User: Which surface of yeast ADP-ribosylation factor GTPase-activating protein effector protein 2 does this antibody Fv cover?

Target, Arf-GAP domain: KKALSALLRDPGNSHCADCKAQLHPRWASWSLGVFICIKCAGIHRSLGTHISKVKSVDLDTWKEEHLVKLIQFKNNLRANSYYEATLADELKQRKITDTSSLQNFIKNKYEYKKWIGDLSSIE

Starting Fv: VH: EVQLVESGGGLVQPGGSLRLSCAASGFDFDIFSMNWVRQAPGKGLEWVGQIRSKFLNYTTHYAESVKGRFTISRDDSKNSLYLQMNSLKTEDTAVYYCARGYTFPGITISYWGQGTTVTVSS VL: DIVMTQTPLSLSVTPGQPASISCKSSQSLLNEYGIDQLNWVLQKPGQSPQRLIYEGDERASGVPDRFSGSGSGTDFTLKISRVEAEDVGVYYCMQGLVGGTFGQGTKLEIK

A model of the two together, with the target as the first chain:
Amino acid sequence: KKALSALLRDPGNSHCADCKAQLHPRWASWSLGVFICIKCAGIHRSLGTHISKVKSVDLDTWKEEHLVKLIQFKNNLRANSYYEATLADELKQRKITDTSSLQNFIKNKYEYKKWIGDLSSIE
Amino acid sequence: EVQLVESGGGLVQPGGSLRLSCAASGFDFDIFSMNWVRQAPGKGLEWVGQIRSKFLNYTTHYAESVKGRFTISRDDSKNSLYLQMNSLKTEDTAVYYCARGYTFPGITISYWGQGTTVTVSS
Amino acid sequence: DIVMTQTPLSLSVTPGQPASISCKSSQSLLNEYGIDQLNWVLQKPGQSPQRLIYEGDERASGVPDRFSGSGSGTDFTLKISRVEAEDVGVYYCMQGLVGGTFGQGTKLEIK
């Protein structure tokens, strides 16, 4: 629990990893290592657990295996330097409010890995 | 269920070399930091070193007593951790444990294997 | 180098009574997040070590609540509120801030 609190204080986690809204996300995809808002968490669930496994920071029990990837990325900005490595720079910070567009974005990002880089691109 | 099984221990003469292996199962090996810890007969625990995950560039750290002689490596496709021990000394005689942990930013060790015995003797 | 000092080195306890083990480090174990990089480990006779406490005071999964960790910075304490026969073994503290360093160990016995 101390680790989650420390990570969430990082300014790079002030925005949802996917929709980019500055809402201080309280959900996470622990298998992907990103913090996400509740709306994006629902979309992650629709992709299936082979793509993304989500937990609530507030409501769920956390074990070591749920923390390590979040810890290794440290924040969403660093995680997105990997997952959105080849995404156009102007789009990396653009909020996505339309639900259909967000569903497609998240599917392209994690299921199709459309913009993914190398692990060496982190930082 | 997390399992860590060490192998490769045995008798070796001073100056010799030995390679230890650790087979991991029951967890996603490639996201965890892995450690070697040893215990000489009748003595306490001594941390040997760590290799971090691919997400932290597989960086390694070693105790001063083994630096330059021991090399830690891992093969994520085989869920395996290795310890290459060169220029062995009698004081390297110990049970060697494979251990899973993480780094935040310091080292935390969470699970331990059964150990494999290395004896360095003339 | 961080030096880890445990006291006492040996402890004999009547079943049902409390036990306390001290661990002192030569420098603060607080990391940049304000979390103590201090672990407590138990090695029961003939067994591999097992984690009891991490981050100074966090109980590992499956560890009975009679075990507790306290302290911060340089001074740490492991307490067992009611010692049971299964608690015999050697207790180690370990710093994880700069590499790893174990204390000398504290052997706990039932008298």
């Amino acid at each position: 629990k101390k680790a989650l609190s420390a990570l969430l204080r990082d300014p790079g986690n002030s925005h949802c990893a996917d929709c980019k809204a500055q809402l201080h996300p309280r959900w996470a995809s622990w298998s992907l290592g990103v913090f996400i808002c509740i709306k994006c968490a629902g979309i992650h669930r629709s992709l299936g657990t082979h793509i993304s496994k989500v937990k609530s920071v507030d409501l769920d029990t956390w074990k070591e295996e749920h923390l390590v990837k979040l810890i290794q990325f440290k924040n969403n900005l660093r995680a997105n330097s990997y997952y959105e490595a080849t995404l156009a720079d102007e789009l990396k910070q653009r909020k996505i409010t339309d639900t259909s567009s967000l569903q497609n974005f998240i599917k392209n990002k994690y299921e199709y890995k459309k913009w993914i880089g190398d692990l060496s691109s982190i930082e | 269920e997390v399992q860590l099984v060490e192998s490769g221990g045995g008798l070796v003469q001073p100056g010799g070399s030995l390679r230890l292996s650790c087979a991991a199962s029951g967890f996603d090996f490639d996201i965890f930091s892995m450690n070697w810890v040893r215990q000489a007969p009748g003595k306490g625990l001594e941390w040997v070193g760590q290799i971090r995950s691919k997400f932290l560039n597989y960086t390694t750290h070693y105790a001063e007593s083994v630096k330059g002689r021991f090399t830690i490596s891992r093969d994520d496709s085989k869920n395996s951790l290795y310890l290459q021990m060169n220029s062995l000394k009698t004081e390297d005689t110990a049970v060697y444990y494979c251990a899973r942990g993480y780094t935040f930013p310091g080292i935390t060790i969470s699970y331990w294997g059964q150990g494999t015995t290395v004896t360095v003797s003339s | 180098d961080i030096v880890m000092t445990q006291t006492p080195l040996s402890l004999s306890v009547t079943p049902g009574q409390p036990a306390s083990i001290s661990c002192k480090s030569s420098q603060s174990l607080l990391n940049e997040y304000g979390i103590d990089q201090l672990n407590w480990v138990l090695q029961k006779p003939g067994q591999s070590p097992q984690r009891l406490i991490y981050e100074g005071d966090e109980r590992a999964s499956g560890v009975p609540d009679r075990f507790s960790g306290s302290g911060s910075g340089t001074d740490f304490t492991l307490k067992i509120s009611r010692v049971e026969a299964e608690d015999v073994g050697v207790y180690y503290c370990m710093q994880g801030l700069v590499g790893g360093t174990f204390g000398q160990g504290t052997k706990l016995e039932i008298k």

Reply: It covers a mostly helical patch. With each chain numbered sequentially, the heavy loops lie across target Glu64 to Gln72 and reach Leu119, while heavy Phe104 and the light loops meet the target helix bearing Lys2 to Leu7. All structures here are computed, as is every verdict on whether binding rises, falls or holds; nothing is measured.

User: What does heavy Ser110Asn do?

Reply: It ranks far worse than the start. Heavy Ser110, in CDR-H3, hydrogen-bonds to target Glu64, and with asparagine the antibody cannot be placed reliably. The larger amide may not fit where the hydroxyl does.

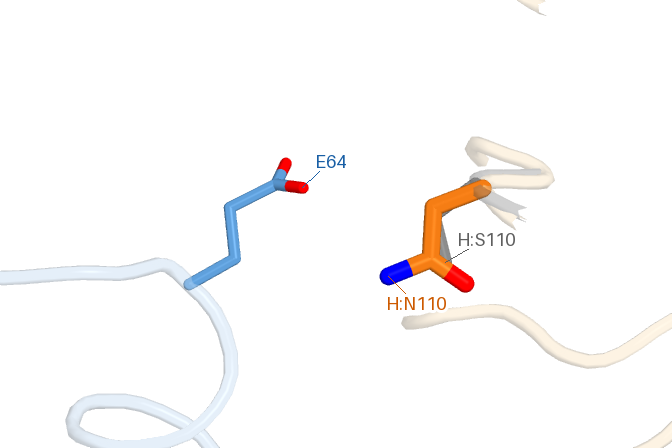
Heavy Ser110Asn beside target Glu64, with the old side chain gray, the new one orange and target residues blue. In every panel, a dashed line is a polar contact in that particular model; the text follows the consensus of the predictions, so the two can differ.

User: And heavy Tyr102His/Phe104His?

Reply: The pair is predicted to diminish binding sharply. In CDR-H3, Tyr102 rests against target Glu64, Val68 and Ile71, and Phe104 against target Ala3, Ala6, Leu7 and Ile71. No dependable complex emerges with histidines, which are probably too small and polar for this largely hydrophobic surface.

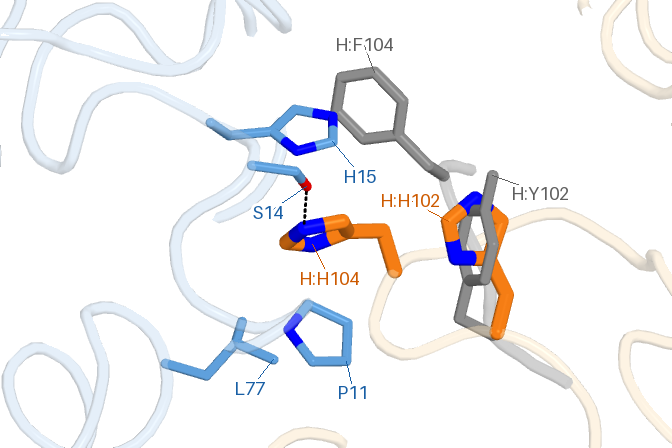
Heavy Tyr102His/Phe104His, with the old binder overlaid on the new pose, near target Pro11, Ser14, His15 and Leu77.

User: What about heavy Tyr111His with light Glu58Asp?

Reply: This is predicted to be neutral, so the start remains the running best. Heavy Tyr111 only grazes target Glu64, and histidine makes no lasting contact. Light Asp58 stays against target Lys2 and adds a salt bridge, perhaps offset by losses such as heavy Ser110's hydrogen bond.

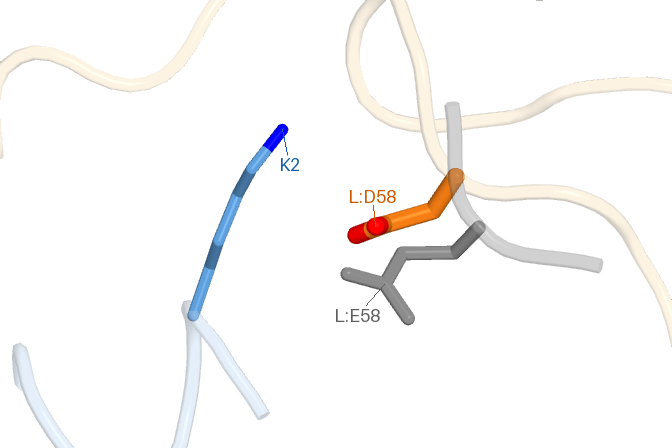
Light Glu58Asp beside target Lys2.

User: How does heavy Ser110Asn fare alongside light Gln37Tyr?

Reply: It ranks far worse, with no trustworthy placement. Light Gln37 has no stable target contact, and tyrosine there does not rescue the heavy substitution, which already does comparable harm alone.

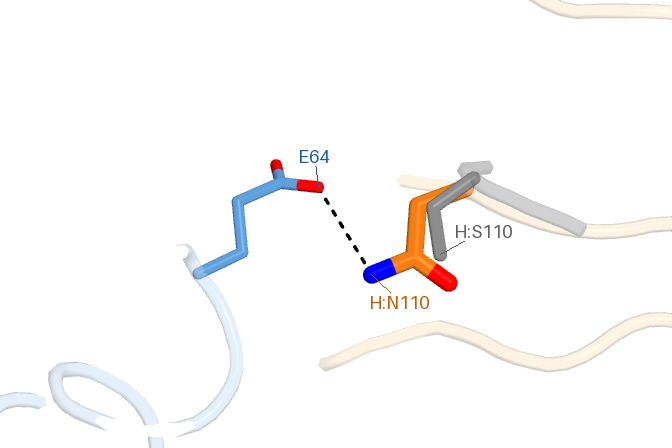
Heavy Ser110Asn with target Glu64.

User: What of heavy Leu56Tyr with light Asp57Trp?

Reply: The ranking is about the same. Heavy Tyr56 lies against target Gln72, as leucine does. Light Trp57 replaces a salt bridge to target Lys2 with packing against that lysine, which may compensate. Neither is kept.

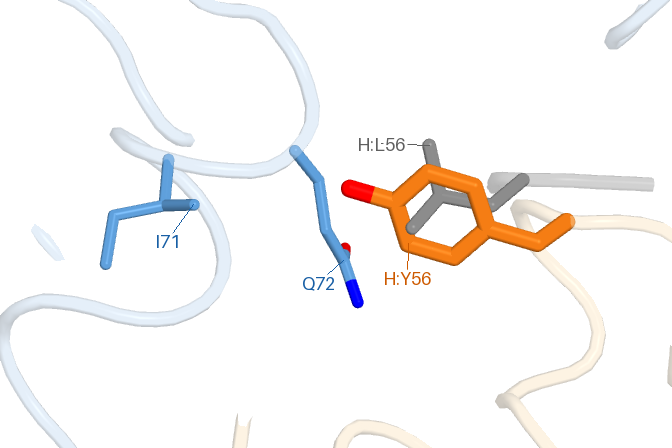
Heavy Leu56Tyr near target Ile71 and Gln72.

User: And heavy Phe32Tyr with light Val98Glu?

Reply: Predicted binding is essentially unchanged, and the start stays. Heavy Phe32, in CDR-H1, touches target Glu64, Glu65 and Val68, whereas tyrosine retains only Val68. Light position 98 makes no consistent contact with either side chain.

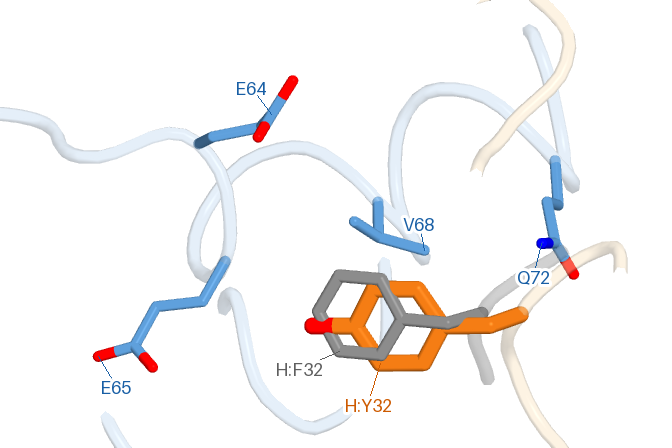
Heavy Phe32Tyr among target Glu64, Glu65, Val68 and Gln72.

User: What happens with heavy Ser110Arg and light Asp57Tyr?

Reply: The variant is predicted to bind much more weakly, and its pose is uncertain. It replaces both a hydrogen-bond partner of target Glu64 and a salt-bridge partner of target Lys2. Arginine complements glutamate in charge but may, like asparagine, be too large here; the light substitution could also contribute.

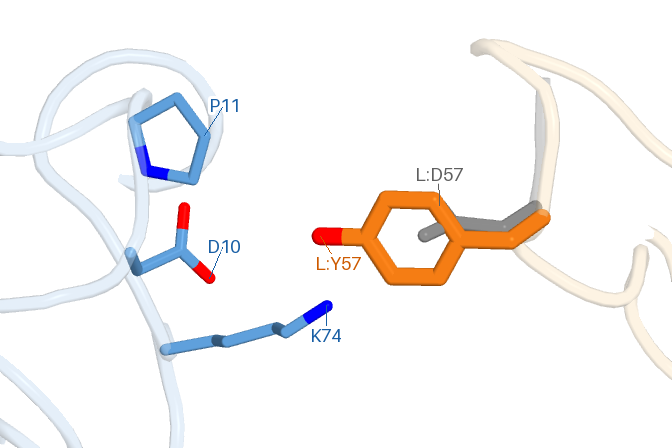
Light Asp57Tyr, with the old binder overlaid on the new pose, near target Asp10, Pro11 and Lys74.

User: How about heavy Phe32Glu/Phe104Trp with light Ile35Lys?

Reply: These are predicted to be strongly deleterious, leaving no credible docking. Heavy Glu32 would bring negative charge toward target Glu64 and Glu65, light Lys35 would bring positive charge toward target Lys2, and heavy Trp104 might crowd the phenylalanine's site. Their effects cannot be separated.

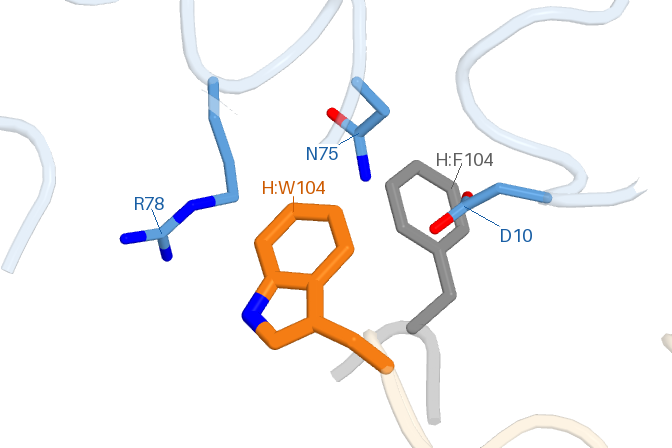
Heavy Phe104Trp, with the old binder overlaid on the new pose, near target Asp10, Asn75 and Arg78.

User: And heavy Phe32Tyr/Ser33Asp?

Reply: This ranks better and becomes the running best. Heavy Ser33 has no regular partner, but aspartate hydrogen-bonds to target Gln72, whose amide can donate to a carboxylate. Heavy Tyr32 again contacts only target Val68.

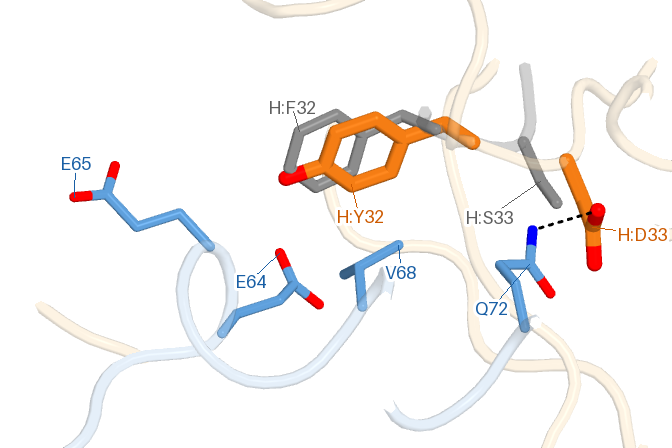
Heavy Phe32Tyr/Ser33Asp with target Glu64, Glu65, Val68 and Gln72.

User: What does heavy Asp33Ser do from there?

Reply: It is predicted to diminish binding. The hydrogen bond to target Gln72 disappears, along with the contacts that heavy Ile31 and Phe55 make to that glutamine. Since heavy Tyr32 remains, this isolates a benefit from Asp33, which is retained.

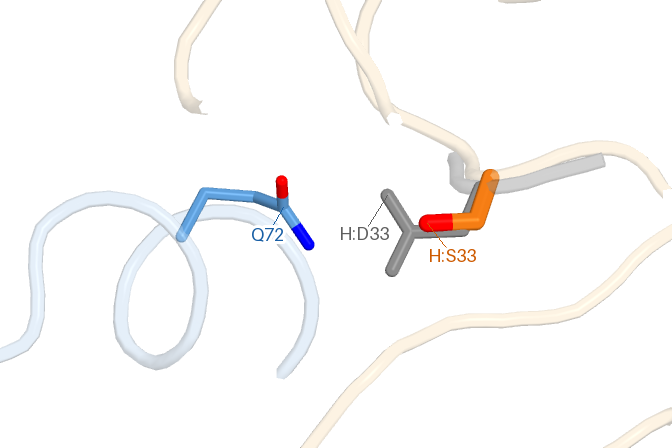
Heavy Asp33Ser beside target Gln72.

User: What about heavy Phe55Trp?

Reply: It ranks level with the running best. In CDR-H2, Phe55 nestles among target Lys69, Gln72, Phe73, Leu119 and Ile122. Tryptophan keeps these, reaches target Tyr82 and adds a backbone hydrogen bond with target Arg78. The extra contacts bring no evident gain, so phenylalanine stays.

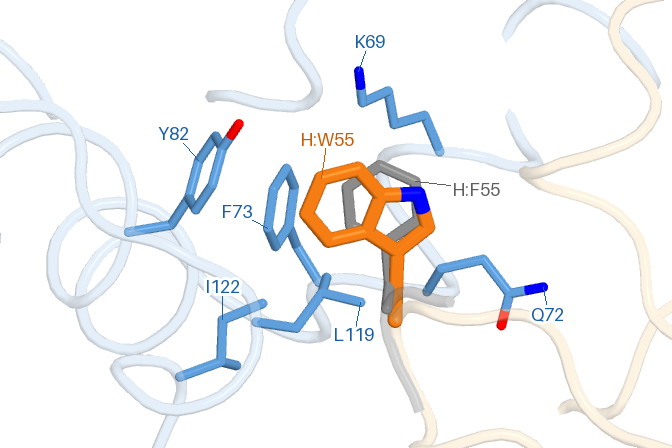
Heavy Phe55Trp among target Lys69, Gln72, Phe73, Tyr82, Leu119 and Ile122.

User: And heavy Ser53Asp/Phe55Val with light Gly100Ala?

Reply: Weaker binding is predicted. Heavy Asp53 touches target Gln72 without serine's hydrogen bond, and heavy Val55 reaches only target Phe73, probably leaving the aromatic site underfilled. Heavy Arg100 and Ser110 also lose their bonds to target Glu64. Light position 100 has no persistent contact either way.

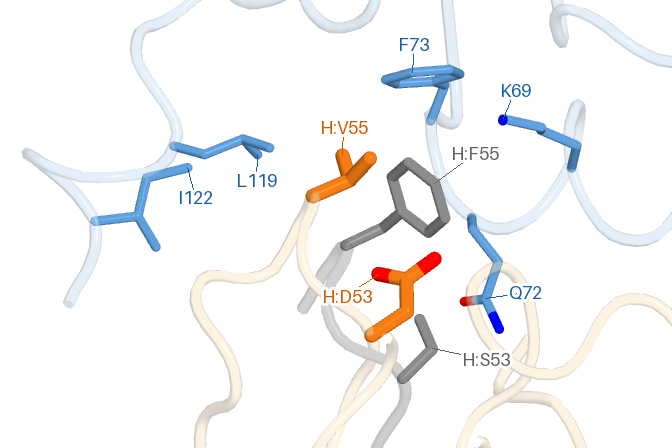
Heavy Ser53Asp/Phe55Val with target Lys69, Gln72, Phe73, Leu119 and Ile122.

User: How does heavy Phe55Gln/Arg100Lys fare?

Reply: It ranks far worse, and no binding mode is convincing. Glutamine removes the ring at heavy position 55, while lysine keeps the charge but not the shape of heavy Arg100, a salt-bridge partner of target Glu64. Either could be responsible.

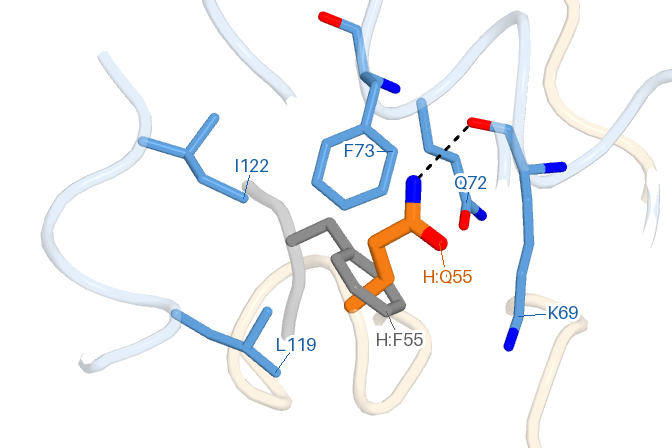
Heavy Phe55Gln with target Lys69, Gln72, Phe73, Leu119 and Ile122.

User: What of heavy Leu56Asp?

Reply: It is predicted to boost binding and is carried forward. This CDR-H2 residue trades packing against target Gln72 for a salt bridge to target Lys74, suggesting that charge is more useful here than bulk. The gain comes even though heavy Arg100 and Ser110 release target Glu64, which now hydrogen-bonds to heavy Tyr102.

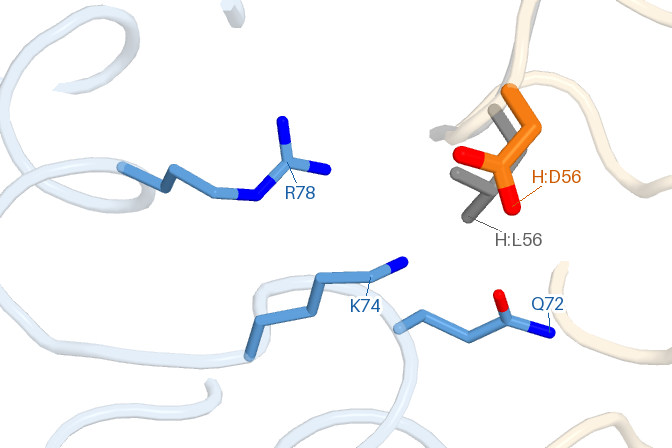
Heavy Leu56Asp near target Gln72, Lys74 and Arg78.

User: And heavy Ile31Gln?

Reply: The substitution is predicted to be highly deleterious. In CDR-H1, Ile31 leans on target Val68 and makes a backbone hydrogen bond with target Gln72. With glutamine the complex is poorly defined, plausibly because a polar amide suits the valine surface badly.

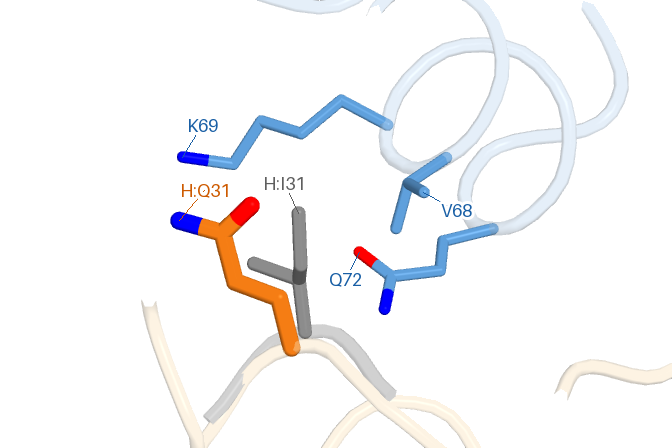
Heavy Ile31Gln with target Val68, Lys69 and Gln72.

User: What about heavy Asn57Ser with light Tyr33Val?

Reply: Together they are predicted to be neutral, and neither is kept. Heavy Asn57 merely brushes target Leu119 and Ser120, so serine gives up little. Light Val33 preserves tyrosine's contact with target Ala6 and its backbone hydrogen bond with target Arg9, suggesting the ring is dispensable.

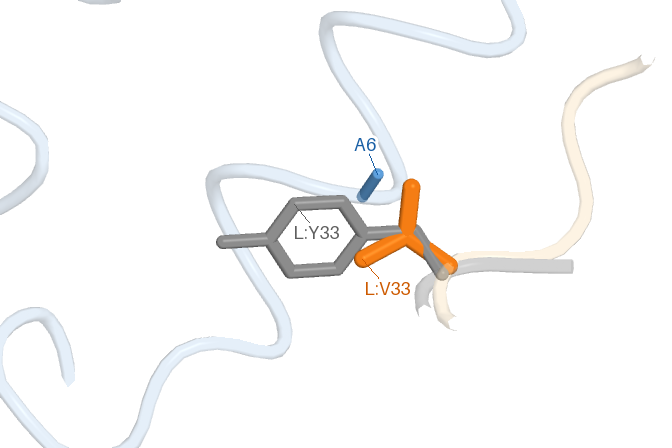
Light Tyr33Val beside target Ala6.

User: How does heavy Ile31Val compare?

Reply: It ranks about the same, so isoleucine stays. Valine maintains the contacts with target Val68 and Gln72 and also touches Lys69. Set against glutamine, this points to a preference for a branched hydrophobic side chain.

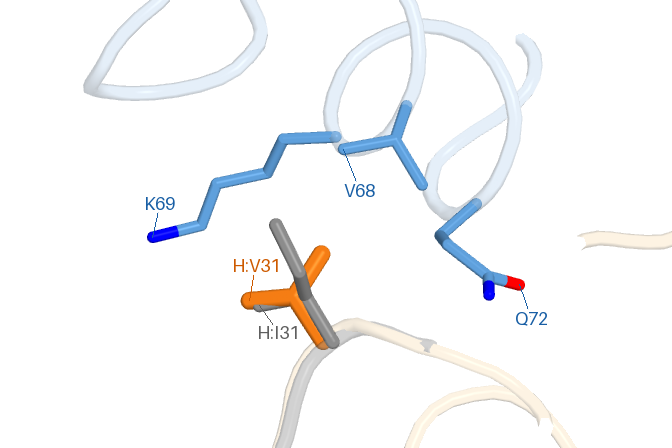
Heavy Ile31Val with target Val68, Lys69 and Gln72.

User: And heavy Pro105Gly with light Val98Glu/Gly100Ala?

Reply: This variant is predicted to bind more tightly and becomes the running best. None of these CDR-H3 and CDR-L3 positions holds a target contact before or after, so contacts do not explain the gain. Altered loop shape or flexibility is possible, but no single substitution can be credited.

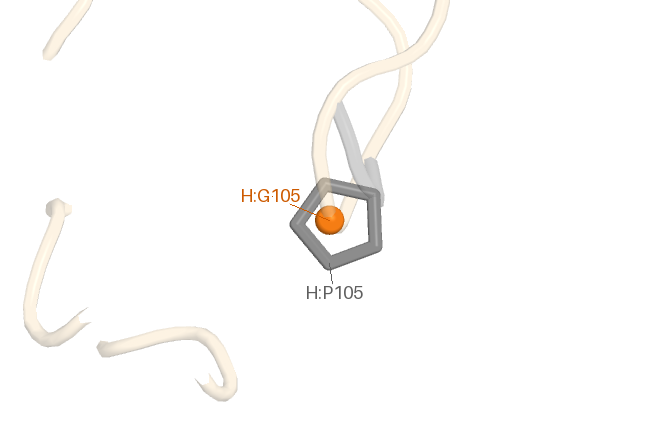
Heavy Pro105Gly, with no target residue near enough to draw.

User: What does heavy Lys54Leu with light Ile35Ala do?

Reply: It ranks worse and is set aside. Heavy Leu54 touches target Leu119 as lysine does, but light Ala35 scarcely reaches target Lys2, against which isoleucine sits. That lost packing may be the cause, though the heavy substitution cannot be excluded.

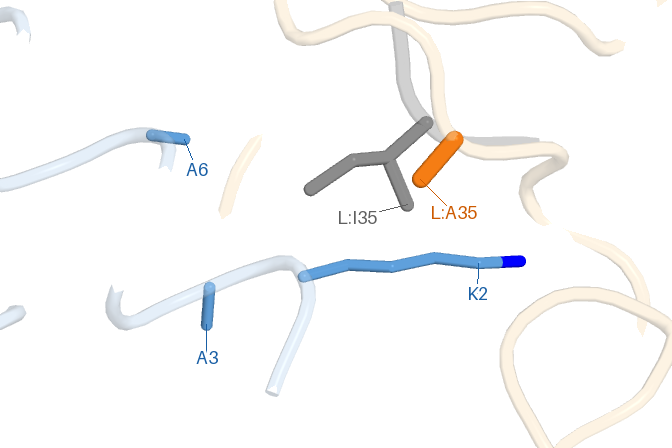
Light Ile35Ala near target Lys2, Ala3 and Ala6.

User: Which design is best overall?

Reply: The one with heavy Phe32Tyr/Ser33Asp/Leu56Asp/Pro105Gly and light Val98Glu/Gly100Ala. It ranks far better than the start, and its interface is modelled with confidence.

Its sequence: VH: EVQLVESGGGLVQPGGSLRLSCAASGFDFDIYDMNWVRQAPGKGLEWVGQIRSKFDNYTTHYAESVKGRFTISRDDSKNSLYLQMNSLKTEDTAVYYCARGYTFGGITISYWGQGTTVTVSS VL: DIVMTQTPLSLSVTPGQPASISCKSSQSLLNEYGIDQLNWVLQKPGQSPQRLIYEGDERASGVPDRFSGSGSGTDFTLKISRVEAEDVGVYYCMQGLEGATFGQGTKLEIK

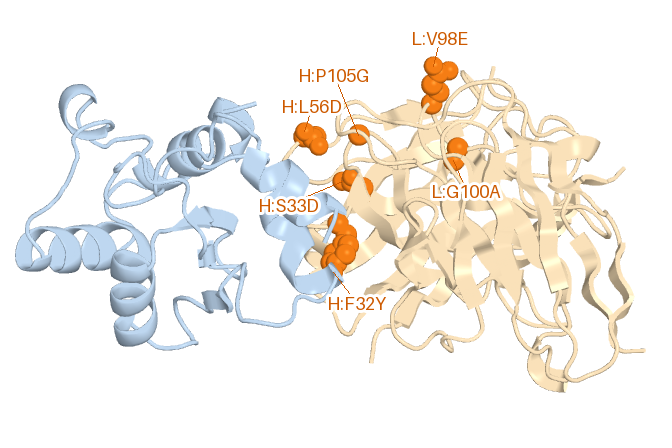
The whole final complex, with the target pale blue, the binder pale orange and side chains that differ from the start as orange spheres.

User: What does this target want from a binder?

Reply: The predictions favor hydrophobic cover flanked by well-placed polar groups. The cover comes from isoleucine or valine at heavy 31 against target Val68, a large aromatic at heavy 55 near target Phe73 and Leu119, and heavy Tyr102 and Phe104 over target Ile71 and the amino-terminal helix.

They also favor hydrogen bonds to target Gln72 from heavy Asp33 and Ser53, and aspartate at heavy 56, although its salt bridge to target Lys74 is not among the final model's contacts. Target Glu64 is met by heavy Tyr102 and light Arg51 and Tyr54, and target Lys2 by light Ile35 and the acidic light residues Glu55, Asp57 and Glu58.

The clearest things to avoid are enlarging heavy Ser110 and putting a polar amide at heavy 31. Combined substitutions also argue, less directly, against shrinking the heavy aromatics or light Ile35, and against placing like charges beside target Glu64 or Lys2.